Redesigning a nanobody against urease subunit gamma

The target was urease subunit gamma: MELNPTEKDKLLIFTAGLVAERRKARGLKLNYPEAVAFISAALLEGARDGMTVSELMHFGTTLLKREDVMDGVPEMIAEVQVEATFPDGSKLVTVHQPIV

The starting nanobody was: QVQLVETGGGLVQPGGSLRLSCTASGFKFRIYGMNWVRQAPGKGLEWLSGIGGFFGTTSYADSVKGRFTISRDNAKNTLYLQMNSLQPDDTAVYFCARAEYYRAFGDIDDMDYWGQGTQVTVSS

In silico complex, binder last:
Amino acid sequence: MELNPTEKDKLLIFTAGLVAERRKARGLKLNYPEAVAFISAALLEGARDGMTVSELMHFGTTLLKREDVMDGVPEMIAEVQVEATFPDGSKLVTVHQPIV
Amino acid sequence: QVQLVETGGGLVQPGGSLRLSCTASGFKFRIYGMNWVRQAPGKGLEWLSGIGGFFGTTSYADSVKGRFTISRDNAKNTLYLQMNSLQPDDTAVYFCARAEYYRAFGDIDDMDYWGQGTQVTVSS
Repeated sequence: MELNPTEKDKLLIFTAGLVAERRKARGLKLNYPEAVAFISAALLEGARDGMTVSELMHFGTTLLKREDVMDGVPEMIAEVQVEATFPDGSKLVTVHQPIV
Repeated sequence: QVQLVETGGGLVQPGGSLRLSCTASGFKFRIYGMNWVRQAPGKGLEWLSGIGGFFGTTSYADSVKGRFTISRDNAKNTLYLQMNSLQPDDTAVYFCARAEYYRAFGDIDDMDYWGQGTQVTVSS
């Protein structure tokens, strides 16, 4: 069975999130795309684990500190938004200022 | 309601092995980074190892790298530490600790819930 475009995008986000997690564990500071992927993958996984939109919006702000990313990255990310699948359908989850 | 319970400590001879377990309840274990931290008598806390909630990425302090192995079983909500080649200076109380998700590794100040600890004593 071939993945549709949405499924391909989620797989790419998941894979990029994995790479970002491994770099963070090595003590590397994440660049902008790595930070976005890490947060996005965490939000998608949280939704699959049964977290609500409001829970994810808070959870998304607990994922990265300023020291986890390269200089300037927190200010580059005003928000992260993902479309996640919930038991009652697909919904947008928006996390404002995820890195403080 | 968050609970972490360590088991598997005890007395072991130098060069011996132990496996510690930490059973978790009251939270979604799979999404949280989990850590092992120890405190030797009269000493401060020393981070030993962490394992990420998402992808299971592991990290180790240099003092235990190659001797200790962290793992988790998300189906059983259980964190493990296999300790090999134990020496007397490994004698300590060993704690299981939950990190905020992104702080799976290395920073004790990011750990929000702790178990009661289990005693490991390495002596002849």

The site was mostly helical. It offered hydrophobic side chains such as F14, L18, F38 and F59, the acids E21, E45 and D49, and a loop from T62 to K65 followed by two more acids, E67 and D68. Numbering here runs sequentially along each chain, with no antibody scheme. However plausible they look, all the structures and binding effects were predicted, and none was measured.

1. The first design made the swap D107Y in CDR3, where the aspartate sat near the like charge of target E67. No effect on affinity was expected. The tyrosine found no lasting contact, and the repulsion it removed was probably minor. The starting nanobody remained the parent sequence, the best so far and the base for new swaps.

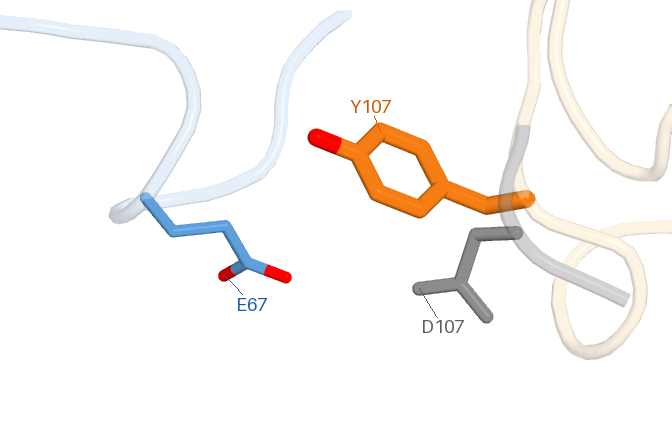
D107Y beside target E67, with the old side chain in gray, the new one in orange and target residues in blue. Each close-up shows one of several predicted models, with close polar atoms joined by dashes; the text counts only contacts that most of the models share.

2. Next came G52N/Y101H/R103G. G52 in CDR2 grazed target E21. In CDR3, Y101 rested on target F59, while R103 formed salt bridges with target E67 and D68 but lay near the positive K24 and K65. The prediction was a probable wash. N52 hydrogen-bonded to target E21, H101 met target T62 and K65, and the G103 backbone bonded to target K24, while binder F105 left target A25. Gains and losses may have cancelled.

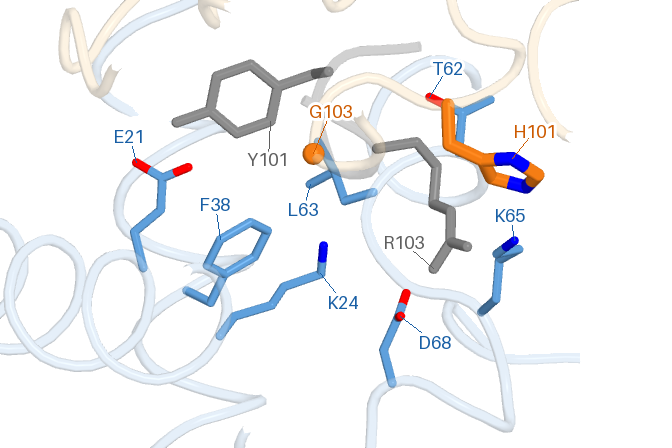
R103G and Y101H among target residues including K24, T62, K65 and D68.

3. G52R/E100N changed two residues that only brushed the target, G52 at E21 and CDR3's E100 at T62. With these swaps, affinity was predicted to decrease. The model could not place the binder reliably, so no contacts explained the loss. Arginine may have been too large for a glycine's space, but neither swap was tried alone.

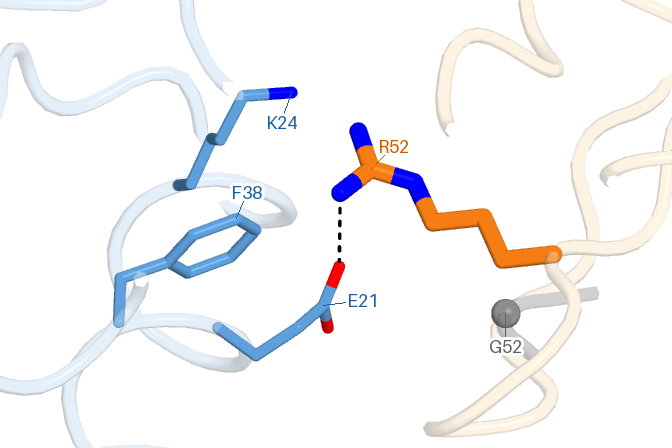
G52R with target E21, K24 and F38.

4. F54I replaced a CDR2 ring that lay against target A42 and E45. Once it was made, the binder was expected to bind as before. Isoleucine kept both contacts, suggesting that an aromatic ring was unnecessary here. Binder F55 also reached target F38, and binder Y102 reached target F59, without evident benefit.

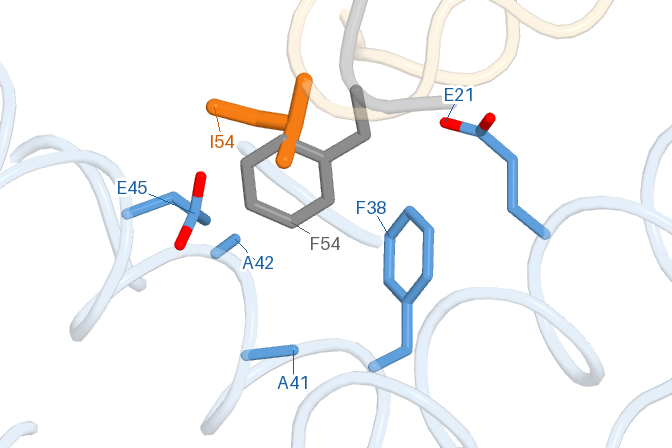
F54I with target F38, A41, A42 and E45.

5. F54L/F105I altered the same ring on target A42 and E45, along with a CDR3 ring on target A25. When the pair was modeled, the complex was about as stable as before. Both aliphatic replacements kept those contacts, so either spot seemed to accept several hydrophobic shapes.

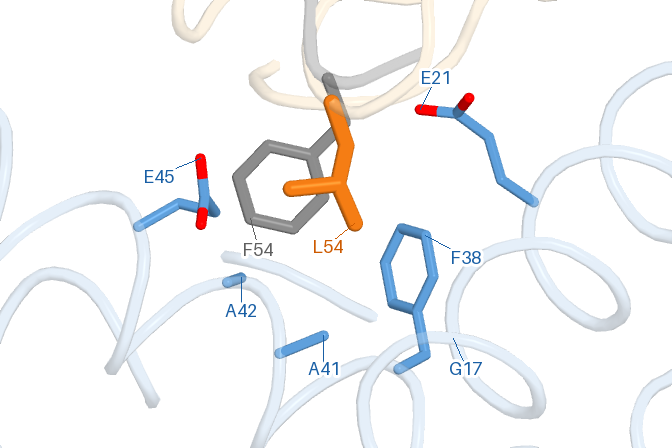
F54L with target F38, A41, A42 and E45.

6. I31R/G53R/F105M involved all three loops. I31 in CDR1 sat against target M51 and F59, G53 in CDR2 skimmed target E21, and F105 covered target A25. Together the swaps impaired predicted binding, and no trustworthy bound arrangement emerged. One of the long, charged arginines may have fitted poorly, though this design could not single out a swap.

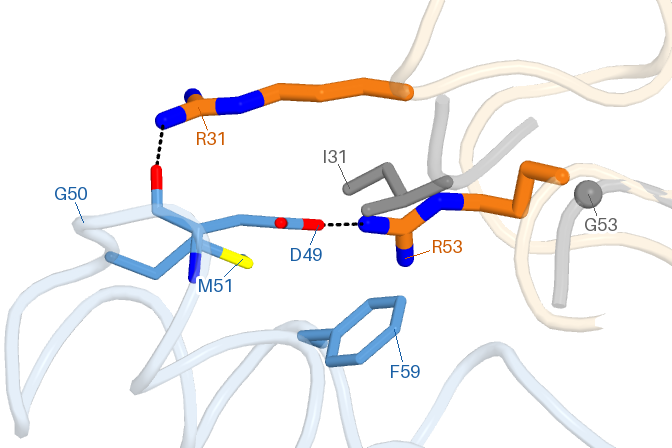
I31R and G53R with target D49, G50, M51 and F59.

7. F105M was then tried alone, replacing the ring on target A25. No effect on affinity was predicted. Methionine touched the same alanine, as isoleucine had, which made this swap an unlikely cause of the previous loss.

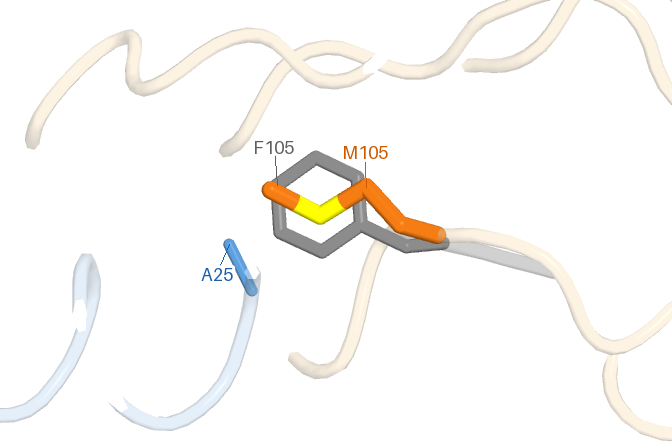
F105M beside target A25.

8. Y101I/Y102F changed neighboring CDR3 tyrosines. Y101 touched target F59, while Y102 nestled against target F38, T62, L63 and K65 and bonded through its backbone to target K24. The computed verdict was a probable impairment. With no dependable structure, the cause stayed open: the ring at 101, the hydroxyl at 102, or both could have mattered.

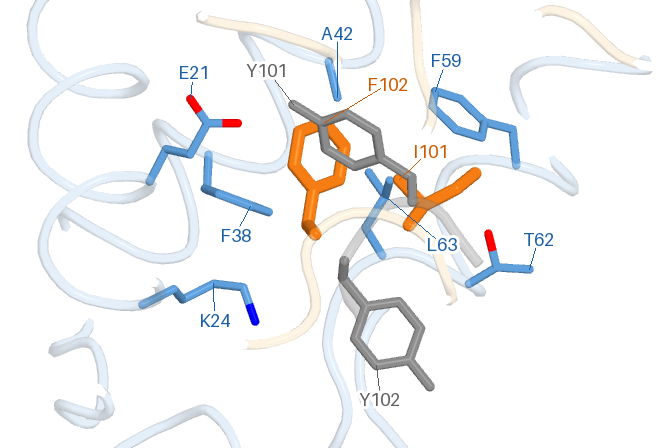
Y102F and Y101I with target K24, F38, F59, T62 and L63.

9. R30E/Y102I replaced that same well-connected Y102 and a CDR1 arginine that formed salt bridges with target E45 and D49. Affinity was predicted to fall, and the binder's placement was uncertain. A glutamate facing two acids would plausibly be repelled, and isoleucine might cover less surface than tyrosine, but the two effects were not separated. The parent sequence was still the starting nanobody.

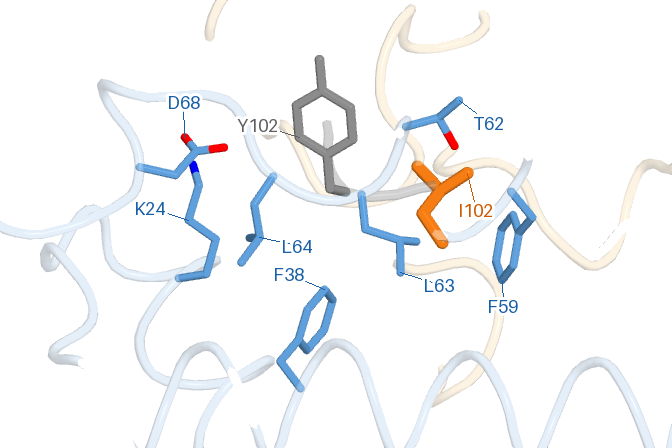
Y102I with target K24, F38, F59, T62 and L63.

10. I31R/F54L changed the isoleucine on target M51 and F59 and the ring on target A42 and E45. With both in place, the binder was predicted to bind more tightly, and this became the parent sequence. R31 stayed on target M51 and engaged target D49 through a salt bridge and a hydrogen bond to its backbone. L54 added target F38. Elsewhere, binder T57 and S59 gained hydrogen bonds to target E21 and A25 respectively, and binder Y102 reached target F59. Arginine plausibly suited this border between greasy and acidic surface, having a hydrocarbon stem and a positive tip, although it was not tested alone. In hindsight, G53R looked the likelier culprit in design 6.

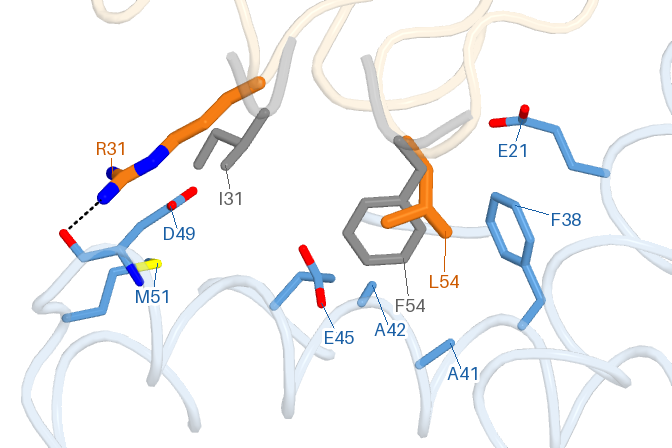
F54L and I31R with target F38, A42, E45, D49 and M51.

11. R30K/R103G/D110N changed three charged residues. In the parent sequence, R30 paired with target E45 and D49, R103 paired with target D68 while lying near K24 and K65, and CDR3's D110 paired with target K65. When these swaps were modeled, the complex was stabilized, and all three were carried forward. K30 kept the bridge to target D49, and N110 hydrogen-bonded to target E67. The G103 backbone bonded to target K24 and to the backbone of target L63. Binder E100 took over the bridge to target K65, binder G56 bonded to target E21, and R31 traded its bond to the target D49 backbone for contact with F59. Shedding the arginine at 103 may have eased repulsion and let the loop settle closer, but the gain belonged to the three swaps together.

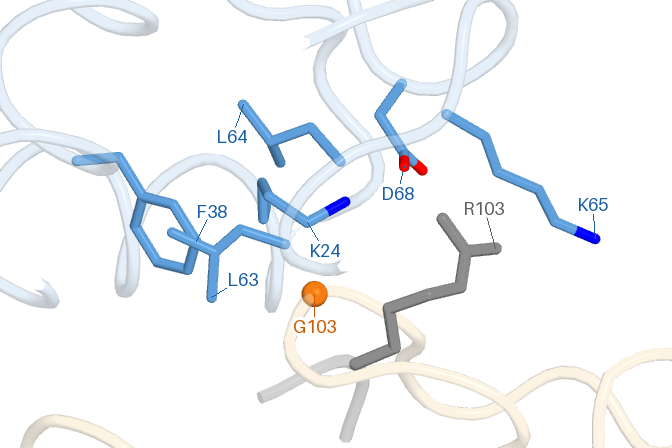
R103G with target K24, L63, K65 and D68.

12. F55L/T57S lay in CDR2. F55 spread across target F14, G17, L18, E21 and A41, while T57 hydrogen-bonded to target E21 and leaned on E21 and R22. The pair impaired predicted binding and was dropped. L55 reached only target L18 and E21, and S57 kept the hydrogen bonds but lost target R22. Binder R31 and L54 also slipped off target F59 and F38 respectively. The smaller side chains probably left the surface less well filled.

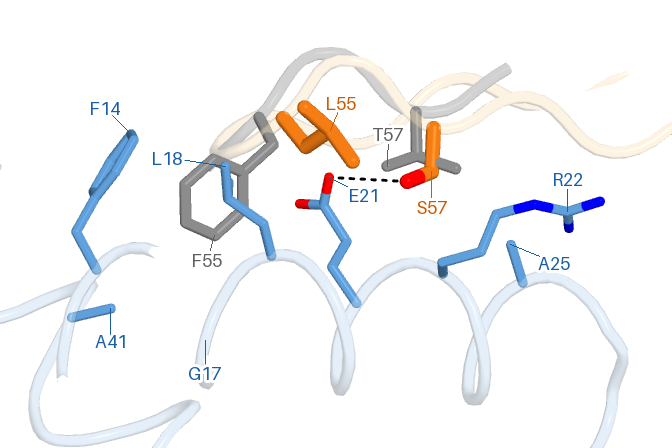
F55L and T57S with target F14, G17, L18, E21, R22 and A41.

13. G53A added a methyl group to a CDR2 glycine that scarcely touched target E21. The predicted effect on affinity was strongly beneficial, and this became the parent sequence. Alanine touched the target just as lightly, so contacts did not explain the gain. It may have steadied the loop in its binding shape, since alanine allows fewer backbone conformations than glycine while needing far less room than the arginine tried earlier.

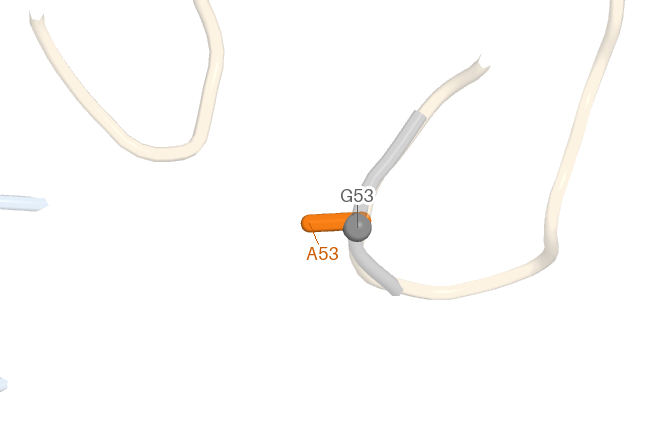
G53A, with no target residue close enough to be drawn.

14. Y101H replaced a CDR3 tyrosine that by now lay along target L64, K65 and D68 and hydrogen-bonded to D68. The prediction was a severe impairment, and tyrosine stayed. Histidine kept all those partners, including the hydrogen bond, so the contacts gave no explanation. Its smaller, more polar ring perhaps fitted less snugly, a cost that the different setting of design 2 could have hidden.

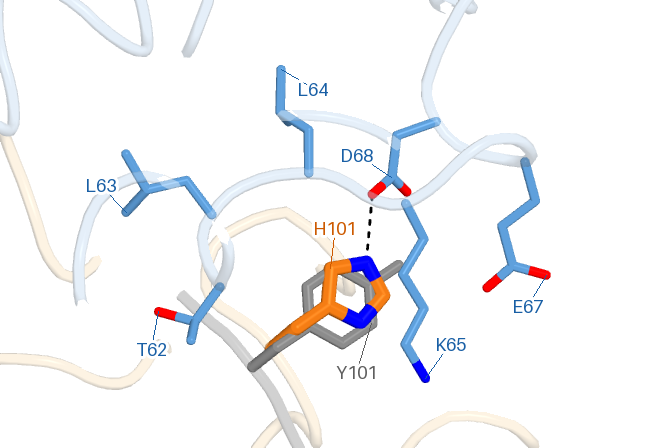
Y101H with target L64, K65 and D68.

15. G103R restored the original arginine where the glycine backbone bonded to target K24 and L63. Affinity was predicted to drop sharply, and glycine stayed. R103 formed salt bridges with target E67 and D68, but gave up both backbone bonds and approached the positive target K65. Binder Y102 picked up a bond to target K24, while binder Y101 lost its packing against target L64 and K65 and its bond to D68. In this parent sequence, a close-fitting loop seemed to be worth more than the salt bridges.

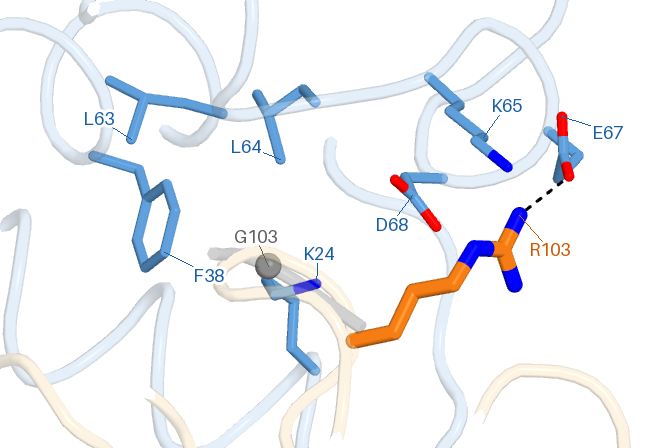
G103R with target K24, L63, K65, E67 and D68.

16. F55I changed only the CDR2 ring spanning target F14, G17, L18, E21 and A41. With this swap, the binder was expected to bind much more loosely, so the ring was kept. Like leucine before it, isoleucine held target L18 and E21 but missed F14, G17 and A41. New contacts from binder L54 to target G17 and binder T57 to target A25 did not compensate. This patch apparently needed the reach and flat face of phenylalanine.

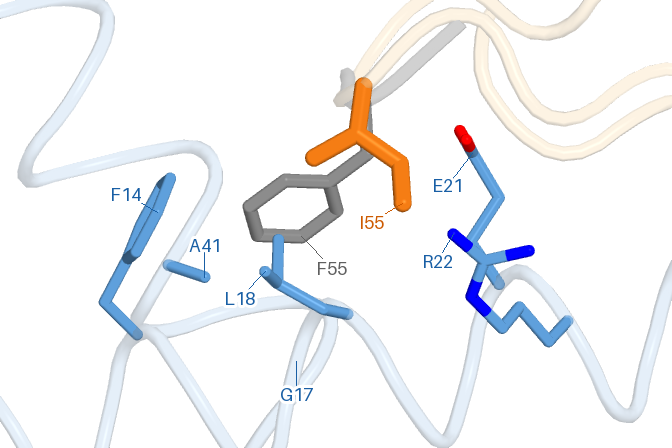
F55I with target F14, G17, L18, E21 and A41.

17. G52M/Y101G/G103T changed the glycine grazing target E21, the tyrosine along target L64, K65 and D68, and the glycine bonded to target K24 and L63. When modeled, the complex was greatly destabilized, and the parent sequence stood. M52 pressed against target E21, K24 and F38, and T103 touched target F38 and bonded to K24 and L63, but G101 merely brushed target T62. Losing the tyrosine, or crowding either glycine site, may have outweighed the new contacts.

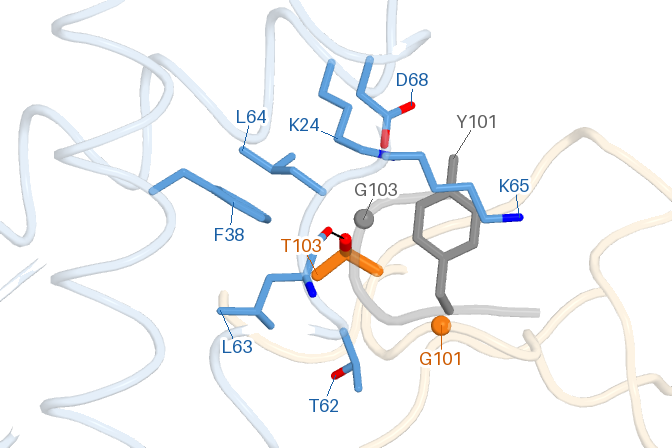
G103T and Y101G with target K24, F38, T62, L63, K65 and D68.

18. G103A/F105I changed the CDR3 glycine bonded to target K24 and L63 and the ring on target A25. The pair greatly impaired predicted binding and was not kept. A103 retained the bond to target K24 and touched K24 and F38, but lost the L63 bond, while I105 had no stable partner. Binder G56, S59 and Y102 also lost contacts with target E21, A25 and A42 respectively. Since F105I had been tolerated in design 5, a methyl group wedging the loop outward at 103 was a reasonable guess, though an unproven one.

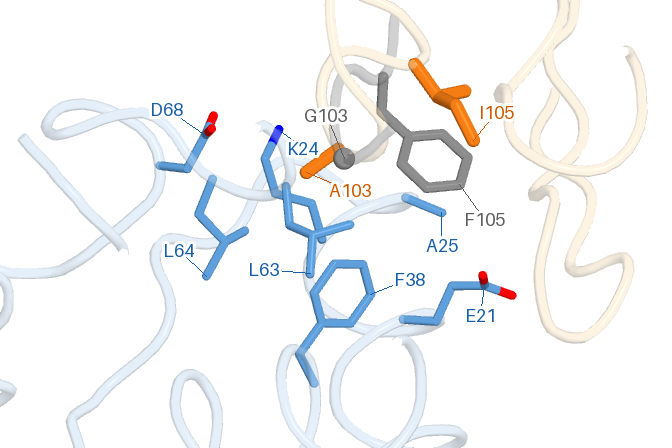
G103A and F105I with target K24, A25, F38 and L63.

The best overall was design 13, carrying R30K/I31R/G53A/F54L/R103G/D110N: QVQLVETGGGLVQPGGSLRLSCTASGFKFKRYGMNWVRQAPGKGLEWLSGIGALFGTTSYADSVKGRFTISRDNAKNTLYLQMNSLQPDDTAVYFCARAEYYGAFGDIDNMDYWGQGTQVTVSS

It was predicted to bind far better than the starting nanobody, with moderate confidence in the modeled interface.

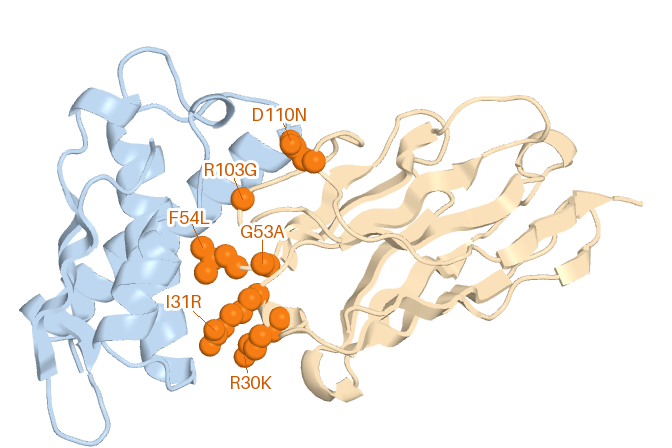
The whole final complex, with the target in pale blue, the binder in pale orange and the side chains that differ from the start as orange spheres.

So what did this target want from a binder? In CDR2, the predictions favored phenylalanine at 55 across the target's F14 and L18 patch, a hydrophobic residue such as leucine at 54, and a small alanine at 53. The backbone from 54 to 57 and the T57 hydroxyl gathered hydrogen bonds around target E21. In CDR1, they favored K30 pairing with target D49 and R31 lying over target M51 and F59, although both arrived with other swaps.

In CDR3, they favored tyrosine at 101 along target L64, K65 and D68, tyrosine at 102 against target F38, A42, F59 and L63, and glycine at 103, whose backbone met target K24 and L63. Binder positions 105 and 107 were tolerant in the starting nanobody. The predictions argued against shrinking the side chain at 55 or 101 and against adding one at 103. On the weaker evidence of combined swaps, they also discouraged arginine at 52 or 53, an acid at 30, and replacing Y102.